The starting design was an antibody Fv with no settled way of sitting on its target, an HTH MarR-type domain-containing protein from Aliarcobacter. Every structure and binding outcome here was computed, and none was checked by experiment.

The target sequence was: METKKISICHCTNMRQISRKITNIYDEFLKPSNLNVTQYSLLSNLKRVQPIKMNDFSKVVKLDRTTLVRNLKPLINLSLIEIKSIDKSKAQLLELSQKGIELQNEGYKYWQKAQEYIEQTINHAELEIFYTIVKKMESLEIPKERN

The starting Fv, numbered sequentially along each chain, was: VH: QVQLQESGPGLVKPSETLSLTCTVSGFLDGYFDYHWVRQAPGKGLEWLGVIDDLEVTDYNTPFTSRLTISVDTSKNQFSLKLSSVTAADTAVYYCARHFSTPIDHWGQGTLVTVSS VL: EIVLTQSPDFQSVTPKEKVTITCRASQSNDLSVHWYQQKPDQSPKLLIKHTSMLFSGIPSRFSGSGSGTDFTLTINSLEAEDAATYYCQQDFPEHSTFGQGTKLEIK

In silico complex, binder last:
Amino acid sequence: METKKISICHCTNMRQISRKITNIYDEFLKPSNLNVTQYSLLSNLKRVQPIKMNDFSKVVKLDRTTLVRNLKPLINLSLIEIKSIDKSKAQLLELSQKGIELQNEGYKYWQKAQEYIEQTINHAELEIFYTIVKKMESLEIPKERN
Amino acid sequence: QVQLQESGPGLVKPSETLSLTCTVSGFLDGYFDYHWVRQAPGKGLEWLGVIDDLEVTDYNTPFTSRLTISVDTSKNQFSLKLSSVTAADTAVYYCARHFSTPIDHWGQGTLVTVSS
Amino acid sequence: EIVLTQSPDFQSVTPKEKVTITCRASQSNDLSVHWYQQKPDQSPKLLIKHTSMLFSGIPSRFSGSGSGTDFTLTINSLEAEDAATYYCQQDFPEHSTFGQGTKLEIK
């Protein structure tokens, strides 16, 4: 291990890894004309559709304003549909048929990206990594008087 | 290390509901999927369904009207209910975990016999 | 739904032989398959993931290959302990399915 090249700052390490992994996945997804953010939105929507906007924001862990902004290009490309419930102001998100087909194509490239990562990170290391992710997701901003 | 253990009645009468529970040591909510798979005596593996980290289920087509998979995170358990059973539902039932790769952990299996 | 058909259903084999098991998918679209080993009275065990990636702790005599609709599990020099039933599996696009199994017995 090259200790000199790894920061001692946990935040710096995570930001640098996040950027690198995002770029790797974006490269694998290029043939589908999706970036990893868009693929993730389509994939999650396929799992949970039909779903209300506020509920979907919780699924993808984005605030509503950010989610609406990220969905707009996908709606403009007719990959995601917004359907109104009769006599209700509720709006439901659902993949269009075109969106389903593109998500299915993107899945194959996403799978290759997953396999590429797993060539470097073995199964035991991956289990430890997910444990660390879970612990970090549970962290909260400390309150005063800590 | 994750371990899965199936539990439930080993004998179920025809037309009744088969009910099983899988207890998971080291249960991980998020990013893992939990599966039920069965194997009739002398036959191959048959995937029944999955429940994911958002409690969304997906069932094998022949079972969509009879199968319910649910989770109780407070008990580190997920469950199978299969209604209206017949002798054809006699099998060893496995619970299993899918962790970013294909199923990597299986329970020991429990035999359920459907008989009068 | 994707149907996986394995061949052969059964094979009687001699130690140190090279054994090849095939898995054919009813549809093709860059499908990955996974291979499991199940010994009598035991739960299945993952051997190979993503078509060709040997799982941790699995002996190097096992290998996987394939693309499109045709996939192969190879055991280069069979050991007596490899007598088992082998299953291929896929989980794309929506549902998981298993092949019907291939049973290997030692002569």

Each trial made one mutation in the template, the best design up to that point. Antibody residues are marked heavy or light.

The first trial, light F55Q in CDR-L2, gave a poorer predicted binder. An aromatic ring became a polar amide, but neither design could be placed reliably on the target, so no contacts explained the difference.

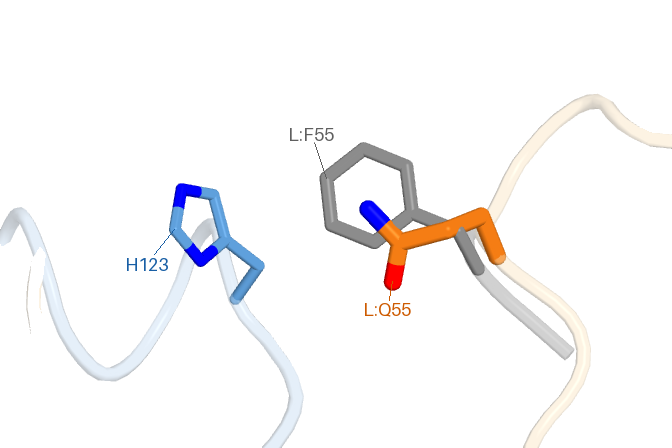
Light F55Q near target His123, with the old side chain in gray, the new one in orange and target residues in blue. Only one of the repeated predictions is pictured each time, with dashes for its possible hydrogen bonds; the text follows the consensus of the predictions, so the two can differ.

Heavy S100N, in CDR-H3, was also a predicted loss. Trading a hydroxyl for a larger amide left the pose uncertain and the cause unclear. The starting design remained the template.

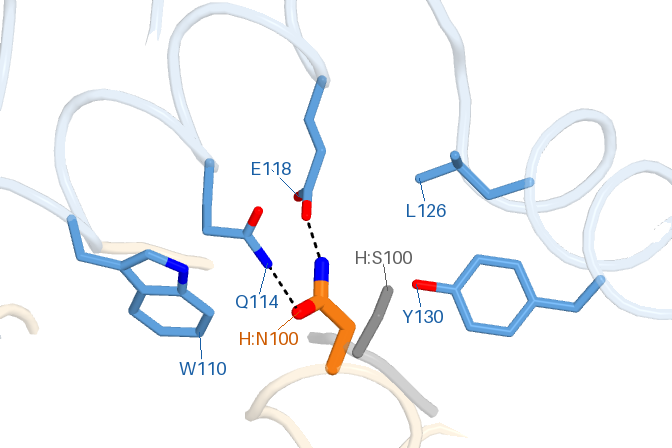
Heavy S100N with target Trp110, Gln114, Glu118, Leu126 and Tyr130.

Light P93N, in CDR-L3, brought a large predicted gain. The Fv now settled against the target's helices, with the asparagine hydrogen bonding to target Gln103 and Asn104 and resting against Tyr107. Proline's side chain cannot make such bonds, so the amide probably helped anchor the loop. This variant became the template.

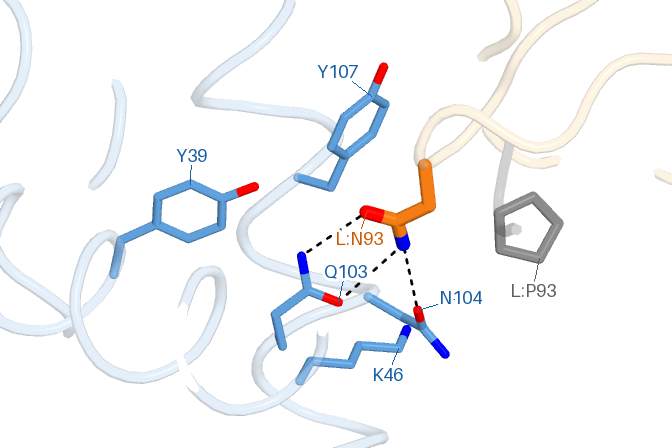
Light P93N with target Gln103, Asn104 and Tyr107.

At the same position, light N93S was expected to be a far weaker binder. The defined pose disappeared. Merely being rid of proline was evidently not enough, and serine may have been too short to engage target Gln103 and Asn104 as asparagine had.

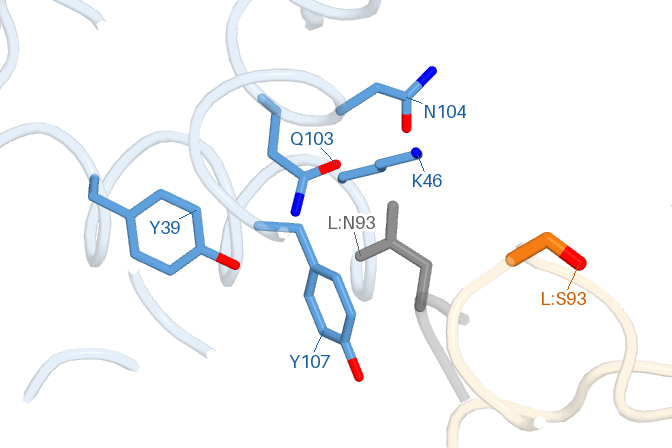
Light N93S, laid onto the template's pose, with target Gln103, Asn104 and Tyr107.

Light N93Y was likewise a large predicted loss. Again no reliable pose emerged. Tyrosine had ample reach, but its bulky ring was presumably a poor substitute for an amide at this polar spot. The template kept light Asn93.

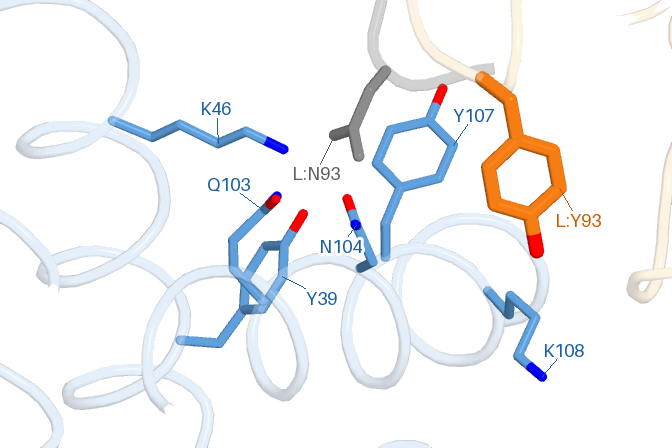
Light N93Y, laid onto the template's pose, with target Gln103, Asn104, Tyr107 and Lys108.

Next door, light F92L was predicted to destabilize the complex. Phenylalanine had lain against target Asn104, Tyr107 and Lys108, whereas leucine reached only Tyr107. Light Asn93 also lost its hydrogen bonds to target Gln103 and Asn104, and light Glu94 lost its bond to target Tyr107. The ring seemed to hold the surrounding loop in position, and it stayed.

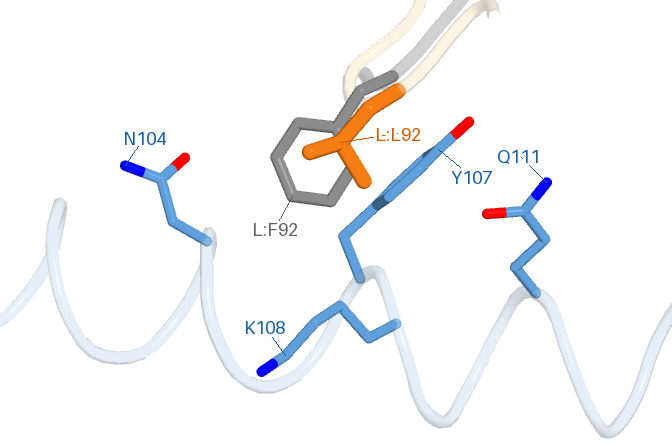
Light F92L with target Asn104, Tyr107, Lys108 and Gln111.

Heavy Y31F, in CDR-H1, left predicted binding about the same. Either ring nestled against target Tyr130, Val133 and Lys134, but only tyrosine hydrogen bonded to the backbone of Lys134. That bond apparently added little. The mutation was not carried forward.

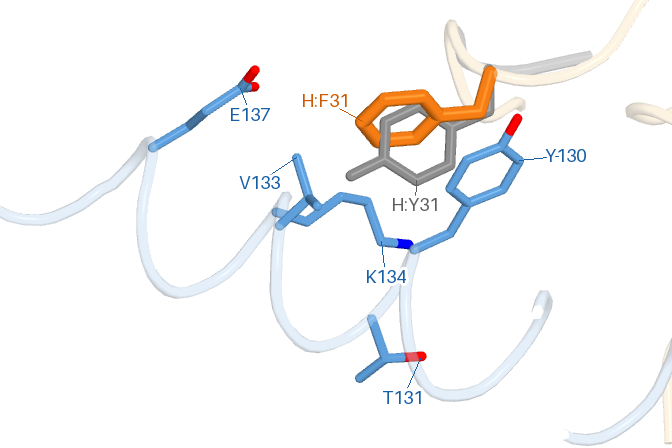
Heavy Y31F with target Tyr130, Val133, Lys134 and Glu137.

Back in CDR-L3, light N93Q made no real difference to the prediction. Glutamine preserved the hydrogen bonds to target Gln103 and Asn104 and the contact with Tyr107, to which it added a backbone hydrogen bond. Set beside proline, serine and tyrosine, this suggested that the amide mattered more than its exact reach. Asparagine stayed in the template.

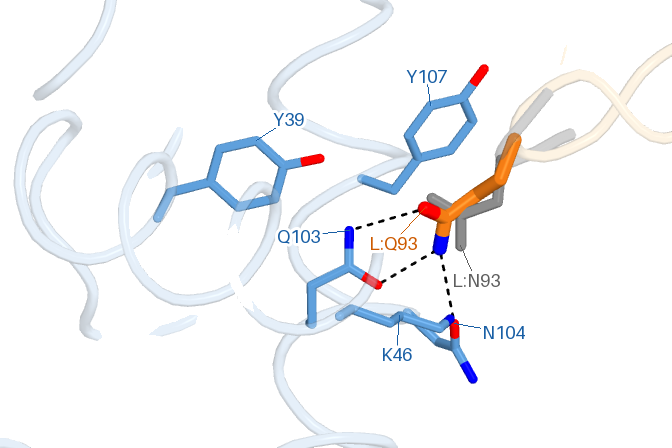
Light N93Q with target Gln103, Asn104 and Tyr107.

Light D30G, in CDR-L1, was predicted to be roughly neutral. Aspartate had formed a salt bridge with target Lys108, which glycine only grazed. Light Phe92 also lost touch with that lysine, while heavy Tyr31 gained contact with target Glu137. The bridge may have been worth little, or its loss may have been offset. The template was unchanged.

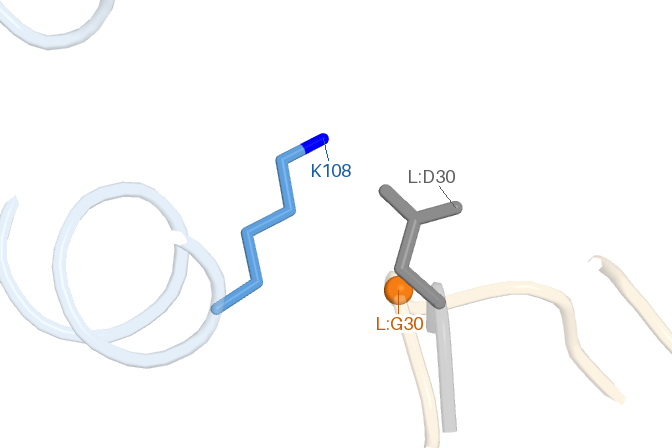
Light D30G with target Lys108.

Light D91Q, in CDR-L3, gave a better predicted binder. Its own contacts did not explain why, since both residues merely brushed target Tyr107. Elsewhere, light Leu31 came to rest on target Tyr107 and Lys108, and heavy Asp29 on target Lys134, although light Phe92 left target Lys108 and light Glu94 lost its hydrogen bond to target Tyr107. Removing a charge perhaps let the loops settle more favorably. The mutation joined light P93N in the template.

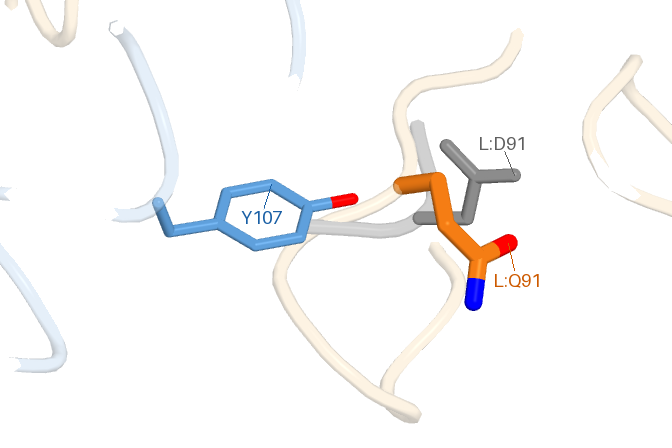
Light D91Q with target Tyr107.

With heavy D52W, in CDR-H2, the Fv was expected to be a weaker binder. Aspartate's salt bridge to target Arg47 gave way to packing by the tryptophan. Heavy Asp53 lost its own bridge to that arginine, and heavy Leu54 lost contact with it. New hydrogen bonds, from heavy Asp29 to target Tyr130 and from light Gln91 to target Tyr107, apparently could not repay the lost charge pairing. The aspartate was retained.

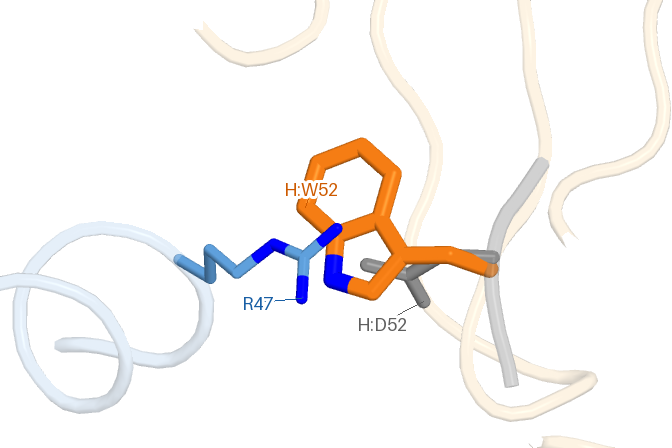
Heavy D52W with target Arg47.

Light S32R, in CDR-L1, came out as a predicted loss. Serine had hydrogen bonded to target Glu115, and arginine formed a salt bridge there while also leaning on target Gln111. However, light Leu31 came away from target Tyr107 and Lys108, and heavy Val56 from target Arg47, even as light Phe92 regained target Lys108. Making room for the long side chain probably cost more than the bridge returned, and serine stayed.

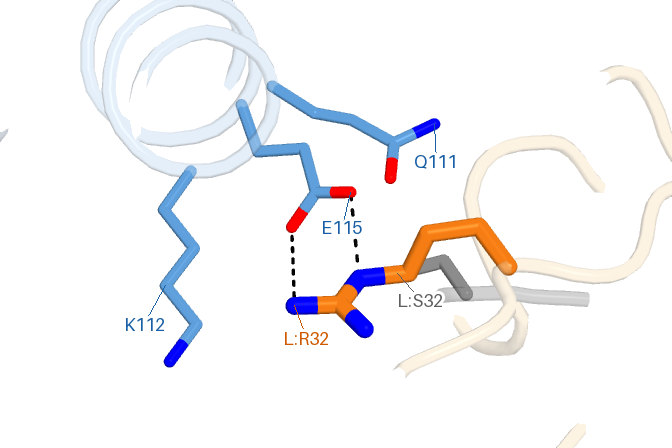
Light S32R with target Gln111, Lys112 and Glu115.

Heavy S100D, in CDR-H3, produced a poorer predicted binder. Serine had hydrogen bonded to target Glu118, whereas aspartate put a negative charge beside it, making repulsion likely. Neutral asparagine had also fared worse earlier, albeit without a reliable pose, so size may have mattered too. The template kept its serine.

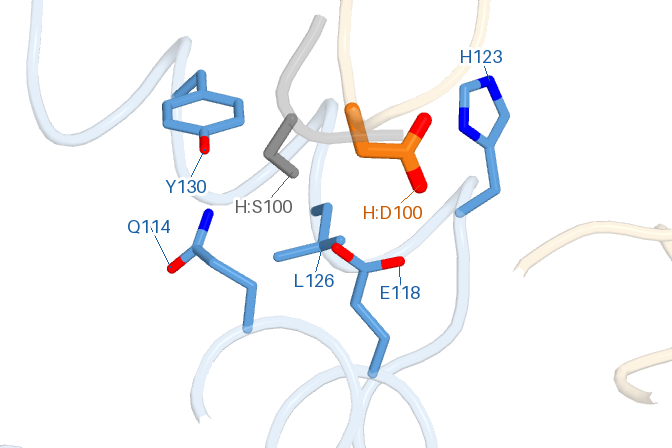
Heavy S100D with target Gln114, Glu118 and His123.

Predicted binding held about level with light E94Q, in CDR-L3. Glutamate had lain against target Arg47 without forming a salt bridge, and glutamine scarcely reached it. Neither the charge nor the contact seemed important, and the mutation was set aside.

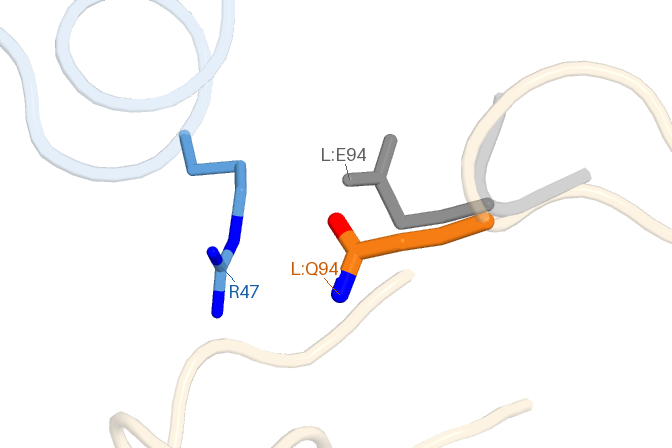
Light E94Q with target Arg47.

Heavy P102Y, in CDR-H3, was predicted to stabilize the complex. Proline had made no lasting contact, while tyrosine lay against target Glu118 and hydrogen bonded to it. Heavy Ser100 also gained a hydrogen bond to target Gln114, heavy Thr101 met target Trp110, and light Ser32 added a backbone hydrogen bond with target Gln111. The benefit plausibly came from both the new side chain and a better seated loop. This variant became the template.

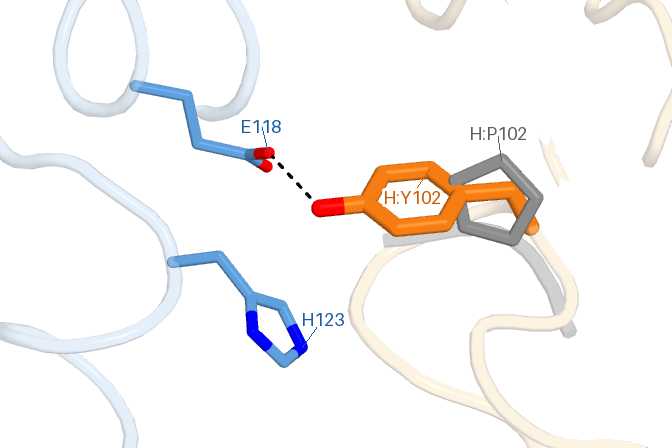
Heavy P102Y with target Glu118 and His123.

Beside it, heavy T101V was expected to bind about equally well. Valine, similar in shape to threonine, rested on the same target residues, Trp110 and Gln111, so the hydroxyl appeared dispensable. Threonine was kept.

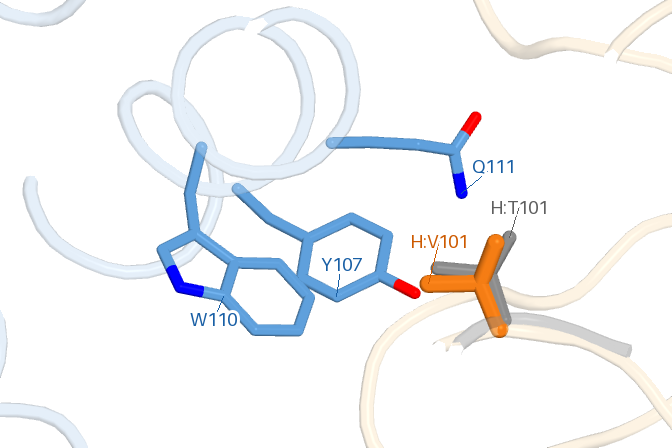
Heavy T101V with target Tyr107, Trp110 and Gln111.

The best design of the series thus carried light P93N, light D91Q and heavy P102Y. It had a well-defined modelled interface and was a far better predicted binder than the start.

Its sequence was: VH: QVQLQESGPGLVKPSETLSLTCTVSGFLDGYFDYHWVRQAPGKGLEWLGVIDDLEVTDYNTPFTSRLTISVDTSKNQFSLKLSSVTAADTAVYYCARHFSTYIDHWGQGTLVTVSS VL: EIVLTQSPDFQSVTPKEKVTITCRASQSNDLSVHWYQQKPDQSPKLLIKHTSMLFSGIPSRFSGSGSGTDFTLTINSLEAEDAATYYCQQQFNEHSTFGQGTKLEIK

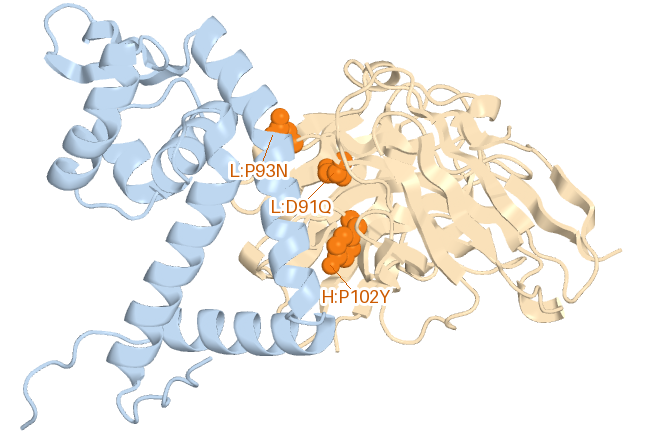
The whole final complex, with the target in pale blue, the Fv in pale orange and the side chains of light Asn93, light Gln91 and heavy Tyr102 as orange spheres.

So what did this target want from a binder? Above all, the predictions favored an amide, asparagine or glutamine, at light 93, facing target Gln103, Asn104 and Tyr107. Alongside it they preferred an aromatic ring at light 92 and neutral glutamine over aspartate at light 91. Around target Glu118, they favored uncharged hydrogen bond donors, a small serine at heavy 100 and a tyrosine at heavy 102, while target Arg47 was best met by an acid at heavy 52. Heavy Phe27, Leu28, Phe32 and Phe99 covered the surface around target Tyr130, though no trial tested them.

The predictions tolerated phenylalanine at heavy 31, valine at heavy 101, glycine at light 30 and glutamine at light 94. They argued against proline, serine or tyrosine at light 93, asparagine or aspartate at heavy 100, and giving up the rings at light 55 and 92. They also disfavored bulky replacements at heavy 52 and light 32, where a new local contact came at the expense of its neighbors.